Target, a bacterial response regulator: MTAPTILIIDDDPDFVEVTKVILETKQYNVKAAYNPKEGFASLEEETPDALILDVMMGKGADGFIFAREIRKDPRFEKMPILMLTSMREQTGFDFPGERIHSKFLPVDDYLEKGADPQVLLDKIENMI

Starting design, a 63-residue minibinder: PTAEERRRAKTRRAIELFQDIRADIRADLAAAEKSGDKSDQRLFRKLLIFNGFLLSLYQRRLQ

Backbone model:
Amino acid sequence: MTAPTILIIDDDPDFVEVTKVILETKQYNVKAAYNPKEGFASLEEETPDALILDVMMGKGADGFIFAREIRKDPRFEKMPILMLTSMREQTGFDFPGERIHSKFLPVDDYLEKGADPQVLLDKIENMI
Amino acid sequence: PTAEERRRAKTRRAIELFQDIRADIRADLAAAEKSGDKSDQRLFRKLLIFNGFLLSLYQRRLQ
Repeated sequence: MTAPTILIIDDDPDFVEVTKVILETKQYNVKAAYNPKEGFASLEEETPDALILDVMMGKGADGFIFAREIRKDPRFEKMPILMLTSMREQTGFDFPGERIHSKFLPVDDYLEKGADPQVLLDKIENMI
Repeated sequence: PTAEERRRAKTRRAIELFQDIRADIRADLAAAEKSGDKSDQRLFRKLLIFNGFLLSLYQRRLQ
């Protein structure tokens, strides 16, 4: 039995490295992608057990667009997606306690960057 | 096409996407208003604000 594989898609390489270290404390196999093109290539090679996706890539919302595109593919319809974002700092919009709207943001859960690492681990553990 | 032309075309497609999403949220909000669903009304109003922010990010990239 192999360890679960988690894919991280985020254009901040320092954040990717920190997140990878956190996930590896639970023995997860971690793959990284630093933009939507690399993220898609990784998904074409292998469906991970969960995707951690930064919505606000490329000084815009390229991760948000990415999530919408991959949900059109039946292979990824039920793949757990955890959105990590600094959106609250930039917009004042806060998703804690809000229902995920499937037409707007087709992900399973979200977490603001800077949250306690244990919250990240708990969310991933509950998704897989 | 040049790199700039590709960037602008990608940006225009994103703008169209968020405009379409905005229309969908507006329709959902109108339905929630008619049904009296206060929880959905609050959600959809917040989503309109956030959608507007995302739309403005891409519109600025065309400037």

The site combined a largely hydrophobic surface, including target Phe64, Ile65, Met87, Phe93 and Phe104, with a loop around target Gly60 and charged residues such as target Asp62, Arg99 and Lys103. The binder lay across it as two helices, the first presenting Leu17, Phe18, Ile21 and Ile25, and the second a face running from Asp40 to Tyr58. All structures and binding effects here were computed rather than measured, and may be mistaken. Each round changed the template, meaning the best binder up to that point.

## Round 1: Arg61→Gln

After Arg61→Gln, predicted affinity was higher, and the variant became the template. Near the end of the second helix, arginine had only grazed target Gly58 and Asp62. Glutamine rested against target Lys59, while binder Phe53 gained contact with target Met56. A shorter, neutral side chain may have sat more comfortably beside that lysine.

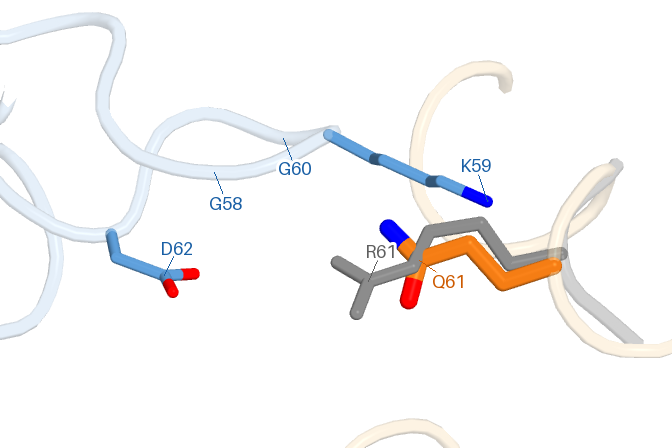
Arg61→Gln near target Gly58, Lys59, Gly60 and Asp62, with the old side chain gray, the new one orange and target residues blue. Here and below, any dashes link polar atoms that lie close in one sampled model; the description keeps to bonds found in a majority of the models.

## Round 2: Phe53→Val

The Phe53→Val change seemed to do nothing to predicted binding and was not kept. Valine, on the second helix, still reached target Thr91 but lost target Met56, suggesting that the ring's extra reach mattered little.

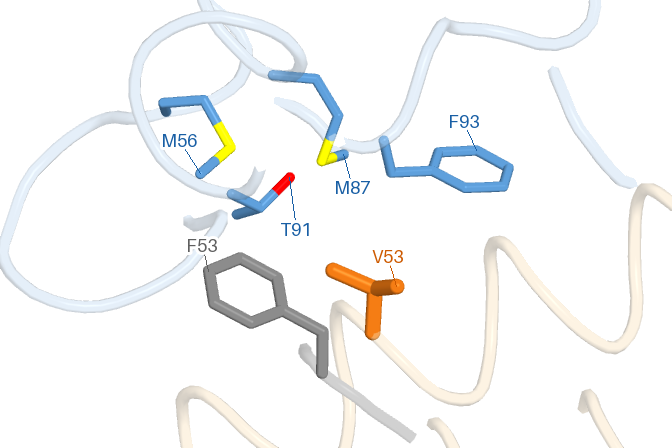
Phe53→Val with target Met56, Met87, Thr91 and Phe93.

## Round 3: Thr2→Ser

Thr2→Ser was predicted to be neutral for binding, so the template stayed. Neither residue at the binder's N-terminal tip held a target contact. The distant contact between binder Phe53 and target Met56 disappeared, again without apparent cost.

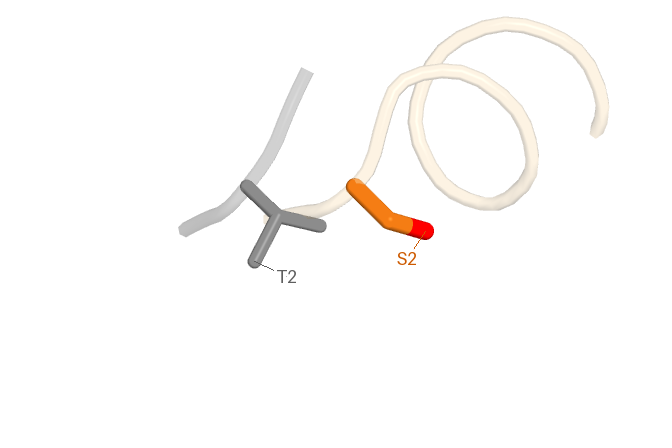
Thr2→Ser, with no target residue close enough to draw.

## Round 4: Lys34→Ala

The computed verdict on Lys34→Ala was unchanged binding, and lysine stayed. Neither side chain engaged the target from this position late in the first helix.

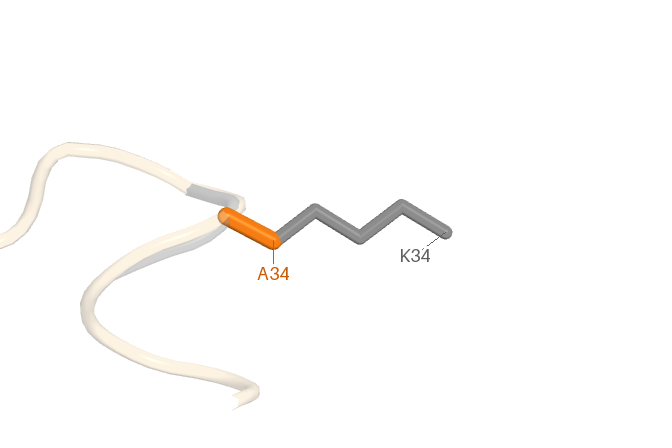
Lys34→Ala, with the old binder laid onto the new pose and no target residue nearby.

## Round 5: Phe50→Val/Leu57→Trp

The Phe50→Val/Leu57→Trp variant was predicted to bind far worse than the template and was dropped. On the second helix, Phe50 had nestled among target Phe64, Met87, Phe93, Phe95 and Phe104, while Leu57 lay against target Gly60. The variant could not be placed reliably. Valine may have underfilled the hydrophobic cluster, or tryptophan crowded the loop; neither was tested alone.

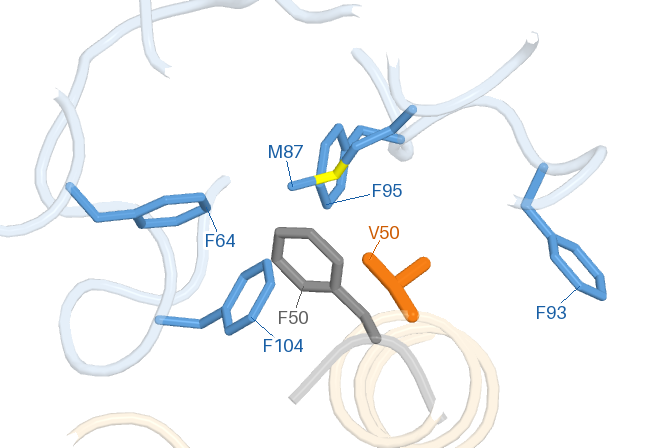
Phe50→Val among target Phe64, Met87, Phe93, Phe95 and Phe104.

## Round 6: Asp37→Asn

After Asp37→Asn, modelled affinity was about the same, and the change was not kept. In the loop between the helices, aspartate had merely brushed target Arg99, and asparagine made no lasting contact, so the charge appeared dispensable. Binder Phe53 also lost target Met56.

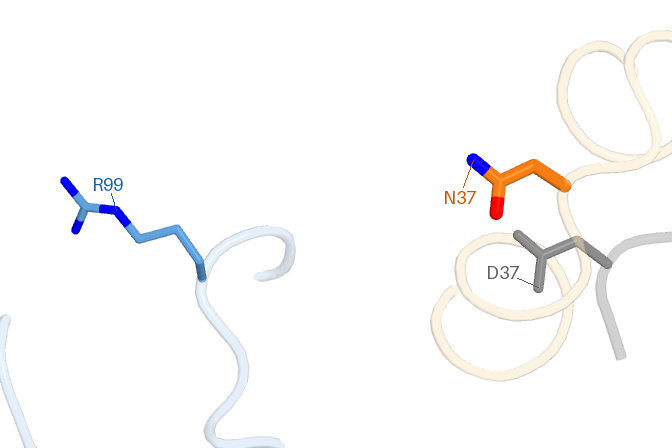
Asp37→Asn near target Arg99.

## Round 7: Ala14→Leu

The Ala14→Leu change seemed to hurt predicted binding and was discarded. Alanine, on the first helix, had just reached target Ile65; with leucine, the binding arrangement became uncertain. There may have been too little room for a larger side chain.

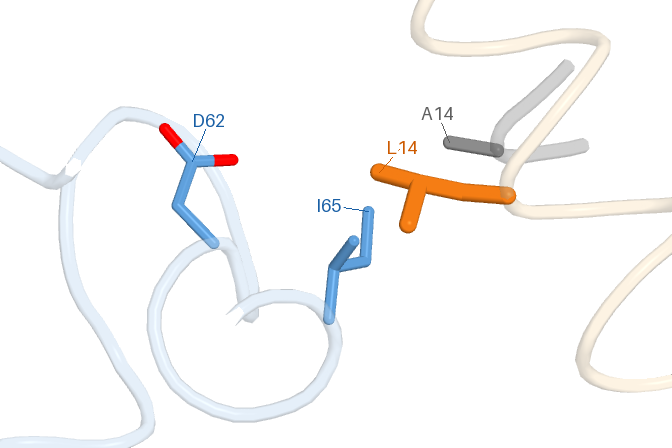
Ala14→Leu near target Asp62 and Ile65.

## Round 8: Phe18→Met

Phe18→Met was expected to be neutral for binding and was not adopted. Methionine covered target Phe64 and Ile65 from the first helix as the ring had, suggesting that a flexible hydrophobic side chain sufficed. Binder Lys10 gained a salt bridge to target Asp62 and binder Phe50 reached target Leu105, while binder Ile21 lost target Phe104.

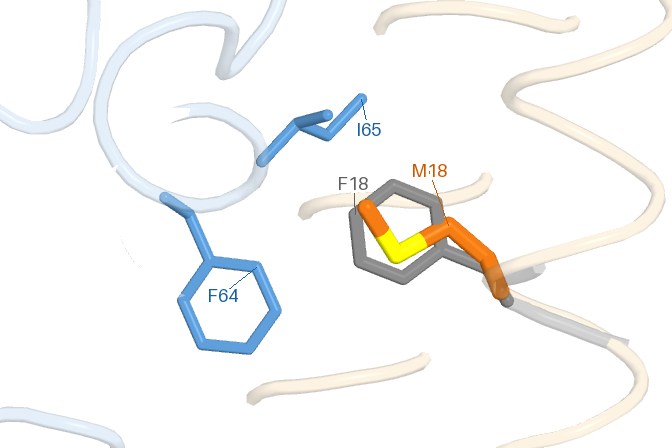
Phe18→Met beside target Phe64 and Ile65.

## Round 9: Arg22→Ile

The verdict on Arg22→Ile was improved predicted binding, and it entered the template. Neither residue at this first-helix position steadily touched the target, so direct contacts did not explain the gain. Elsewhere, binder Lys10 paired with target Asp62, binder Asp28 met target Phe104 as binder Ile21 left it, and binder Ser39 hydrogen-bonded to target Arg99. The helices may have settled differently.

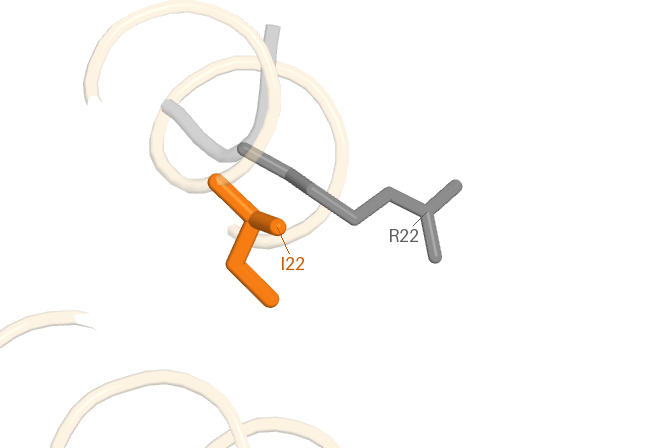
Arg22→Ile, with no target residue within drawing range.

## Round 10: Tyr58→Arg

Against the template, the Tyr58→Arg variant's modelled binding was judged far worse, and tyrosine stayed. From the second helix, it had lain against target Gly60, Ala61 and Ile65, hydrogen-bonding to the backbone of target Ala61 and Asp62 and to the Asp62 side chain. Arginine yielded no dependable complex. A charge complementary to that aspartate apparently could not replace the ring's fit and hydrogen bonds.

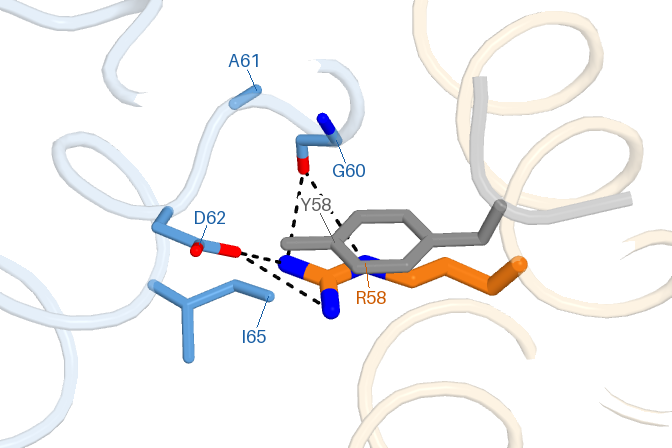
Tyr58→Arg with target Gly60, Ala61, Asp62 and Ile65.

## Round 11: Leu43→His/Gln61→Lys

After Leu43→His/Gln61→Lys, predicted affinity was lower, and both second-helix changes were dropped. Histidine kept leucine's contacts with target Arg99 and His101. Binder Gln61 had by now been hydrogen-bonding to the backbone of target Lys59; lysine bonded to that of target Gly58 instead. Binder Ser39 lost its bond to target Arg99, and binder Phe53 lost target Met56. Either change could have been responsible, though a cost for positive charge at position 61 would fit round 1.

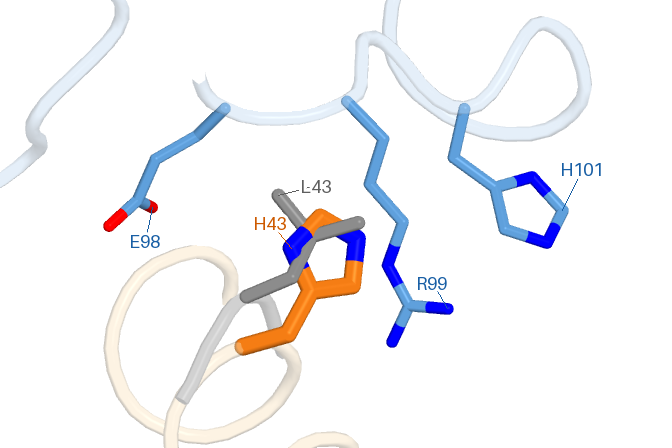
Leu43→His with target Glu98, Arg99 and His101.

## Round 12: Thr2→Ser

Tried on the newer template, Thr2→Ser seemed to do nothing to computed binding and was again left out. The binder's tip made no steady target contact with either residue.

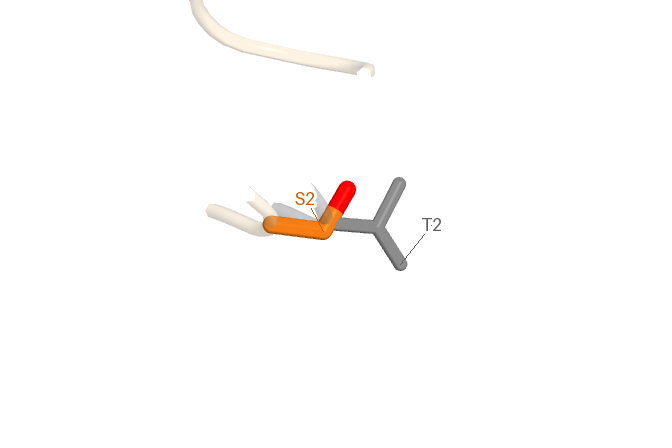
Thr2→Ser, with no target residue near enough to show.

## Round 13: Ile25→Ser

Ile25→Ser was predicted to be strongly detrimental to binding and was rejected. Isoleucine had pressed against target Phe104 from the first helix, whereas small, polar serine scarcely reached it. Binder Asp24 and Asp28 also lost that ring, and binder Phe44 lost target His101. Hydrophobic bulk here probably supported the binder's wider hold on this target loop.

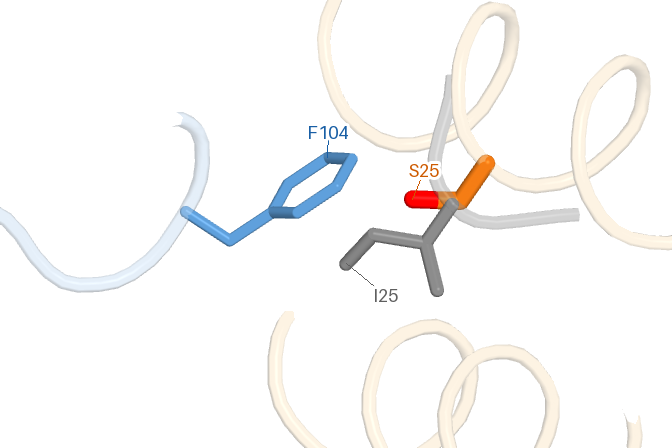
Ile25→Ser beside target Phe104.

## Round 14: Lys46→Ile/Gln61→Tyr

The computed verdict on Lys46→Ile/Gln61→Tyr was greatly reduced binding, and the template stayed. Isoleucine, on the second helix, retained lysine's contact with target Phe93. Tyrosine leaned on target Lys59 without glutamine's backbone hydrogen bond, and binder Leu57 lost target Met56. A poorer fit at that loop was plausible, but the removal of Lys46 could also have contributed.

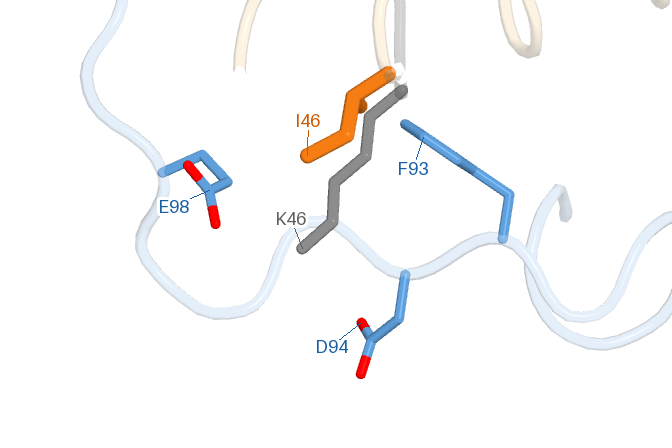
Lys46→Ile with target Phe93, Asp94 and Glu98.

## Round 15: Leu54→Arg/Tyr58→Trp

The Leu54→Arg/Tyr58→Trp variant's predicted binding was judged far worse, and it was discarded. Leu54, on the second helix, had fitted against target Ala61 and Phe64, next to binder Tyr58 and its hydrogen bonds. No trustworthy arrangement emerged for the variant. Burying a charge or replacing tyrosine with a bulkier ring lacking its hydroxyl could each explain the loss.

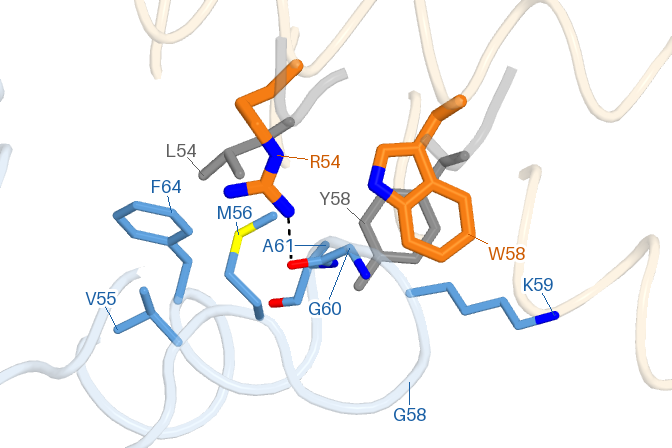
Leu54→Arg/Tyr58→Trp with target Val55, Met56, Gly58 through Ala61, and Phe64.

## Round 16: Arg12→Asn/Asn51→His

After Arg12→Asn/Asn51→His, predicted affinity was higher, and both were carried forward. Position 12, on the first helix, had no steady target contact before or after. On the second, Asn51 had only skimmed target Phe64, whereas histidine met target Phe64 and Phe104 and hydrogen-bonded to the latter's backbone. Binder Arg42 gained a salt bridge to target Glu98, and binder Leu17 and Lys46 reached target Arg68 and Phe95, respectively. A polar ring plausibly suited this mix of aromatic side chains and available backbone, although its effect was not isolated.

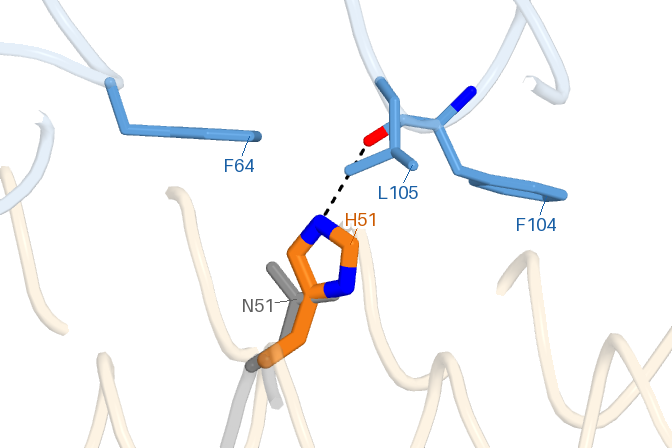
Asn51→His with target Phe64, Phe104 and Leu105.

## Round 17: Leu17→Met

The Leu17→Met change seemed to make no difference to predicted binding and was not kept. On the first helix, methionine retained target Ile65 and Arg68 and added target Phe64. Binder Phe18 and Gln61 lost packing against target Ile65 and Lys59, respectively, perhaps offsetting that addition.

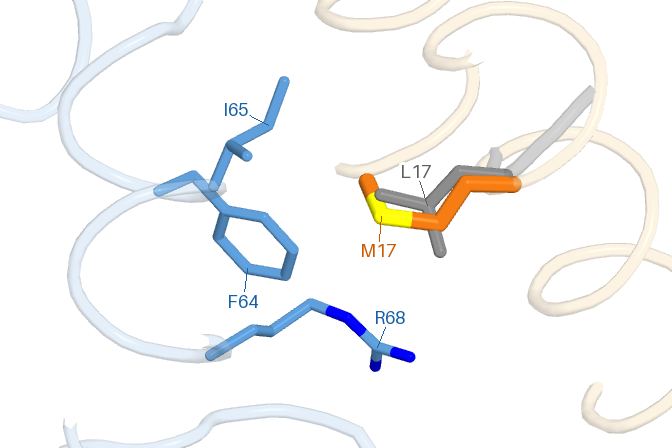
Leu17→Met with target Phe64, Ile65 and Arg68.

## Round 18: Ser35→Ala

Ser35→Ala was modelled as neutral for binding, and serine stayed. At the end of the first helix, neither side chain engaged the target.

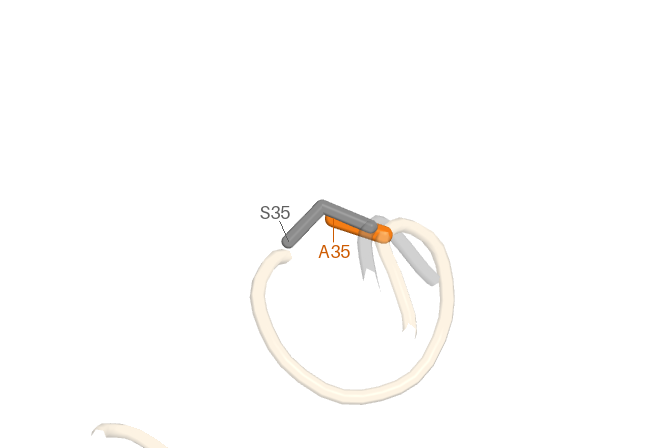
Ser35→Ala, with no target residue close enough to appear.

## Round 19: Ala27→Glu/His51→Asn

The verdict on Ala27→Glu/His51→Asn was reduced predicted binding, and neither was kept. Position 27, on the first helix, stayed clear of the target. Asparagine gave up histidine's packing and hydrogen bond at target Phe104 and only grazed target Phe64. Binder Lys46 and Leu47 lost target Phe95, and binder Ile49 lost target Phe93 as binder Phe50 gained it. This agreed with round 16 in suggesting a role for His51, though another change again came with it.

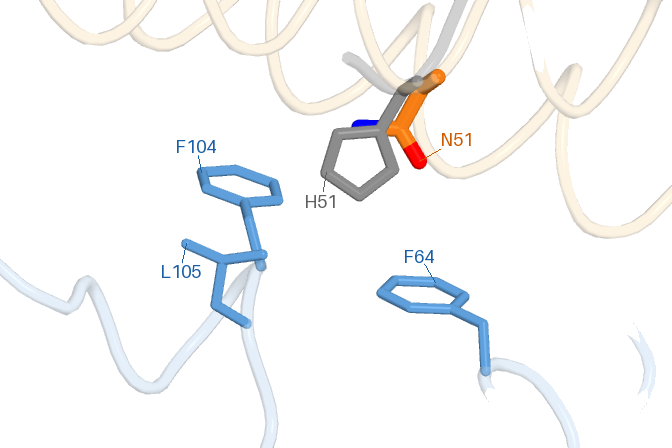
His51→Asn with target Phe64, Phe104 and Leu105.

## The resulting design and the target's preferences

The best design came from round 16 and carried Arg12→Asn/Arg22→Ile/Asn51→His/Arg61→Gln. It was predicted to bind far better than the start, with a confidently modelled interface.

Final sequence: PTAEERRRAKTNRAIELFQDIIADIRADLAAAEKSGDKSDQRLFRKLLIFHGFLLSLYQRQLQ

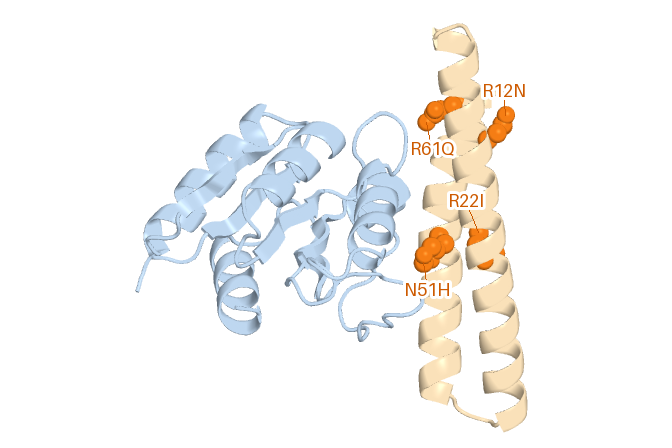
The final complex, with the target pale blue, the binder pale orange and side chains differing from the start as orange spheres.

The predictions favored a hydrophobic core supported by hydrogen bonds to the target's loop backbones. The clearest cases were binder Ile25, supplying nonpolar bulk against target Phe104, and binder Tyr58, combining a ring with hydrogen bonds around target Asp62. Paired changes also suggested keeping a large aromatic at binder position 50, a nonpolar residue at 54 and histidine at 51, all against target Phe64. Neutral glutamine was preferred at binder position 61, and isoleucine over arginine at 22 for reasons that remained unclear.

On the binder, the predictions argued against enlarging Ala14, making position 25 small and polar, or putting arginine at 58, and less certainly against charge at 54 or extra bulk at 57. They tolerated methionine at 17 or 18, valine at 53 and the peripheral changes at 2, 34, 35 and 37, but found no gain in them.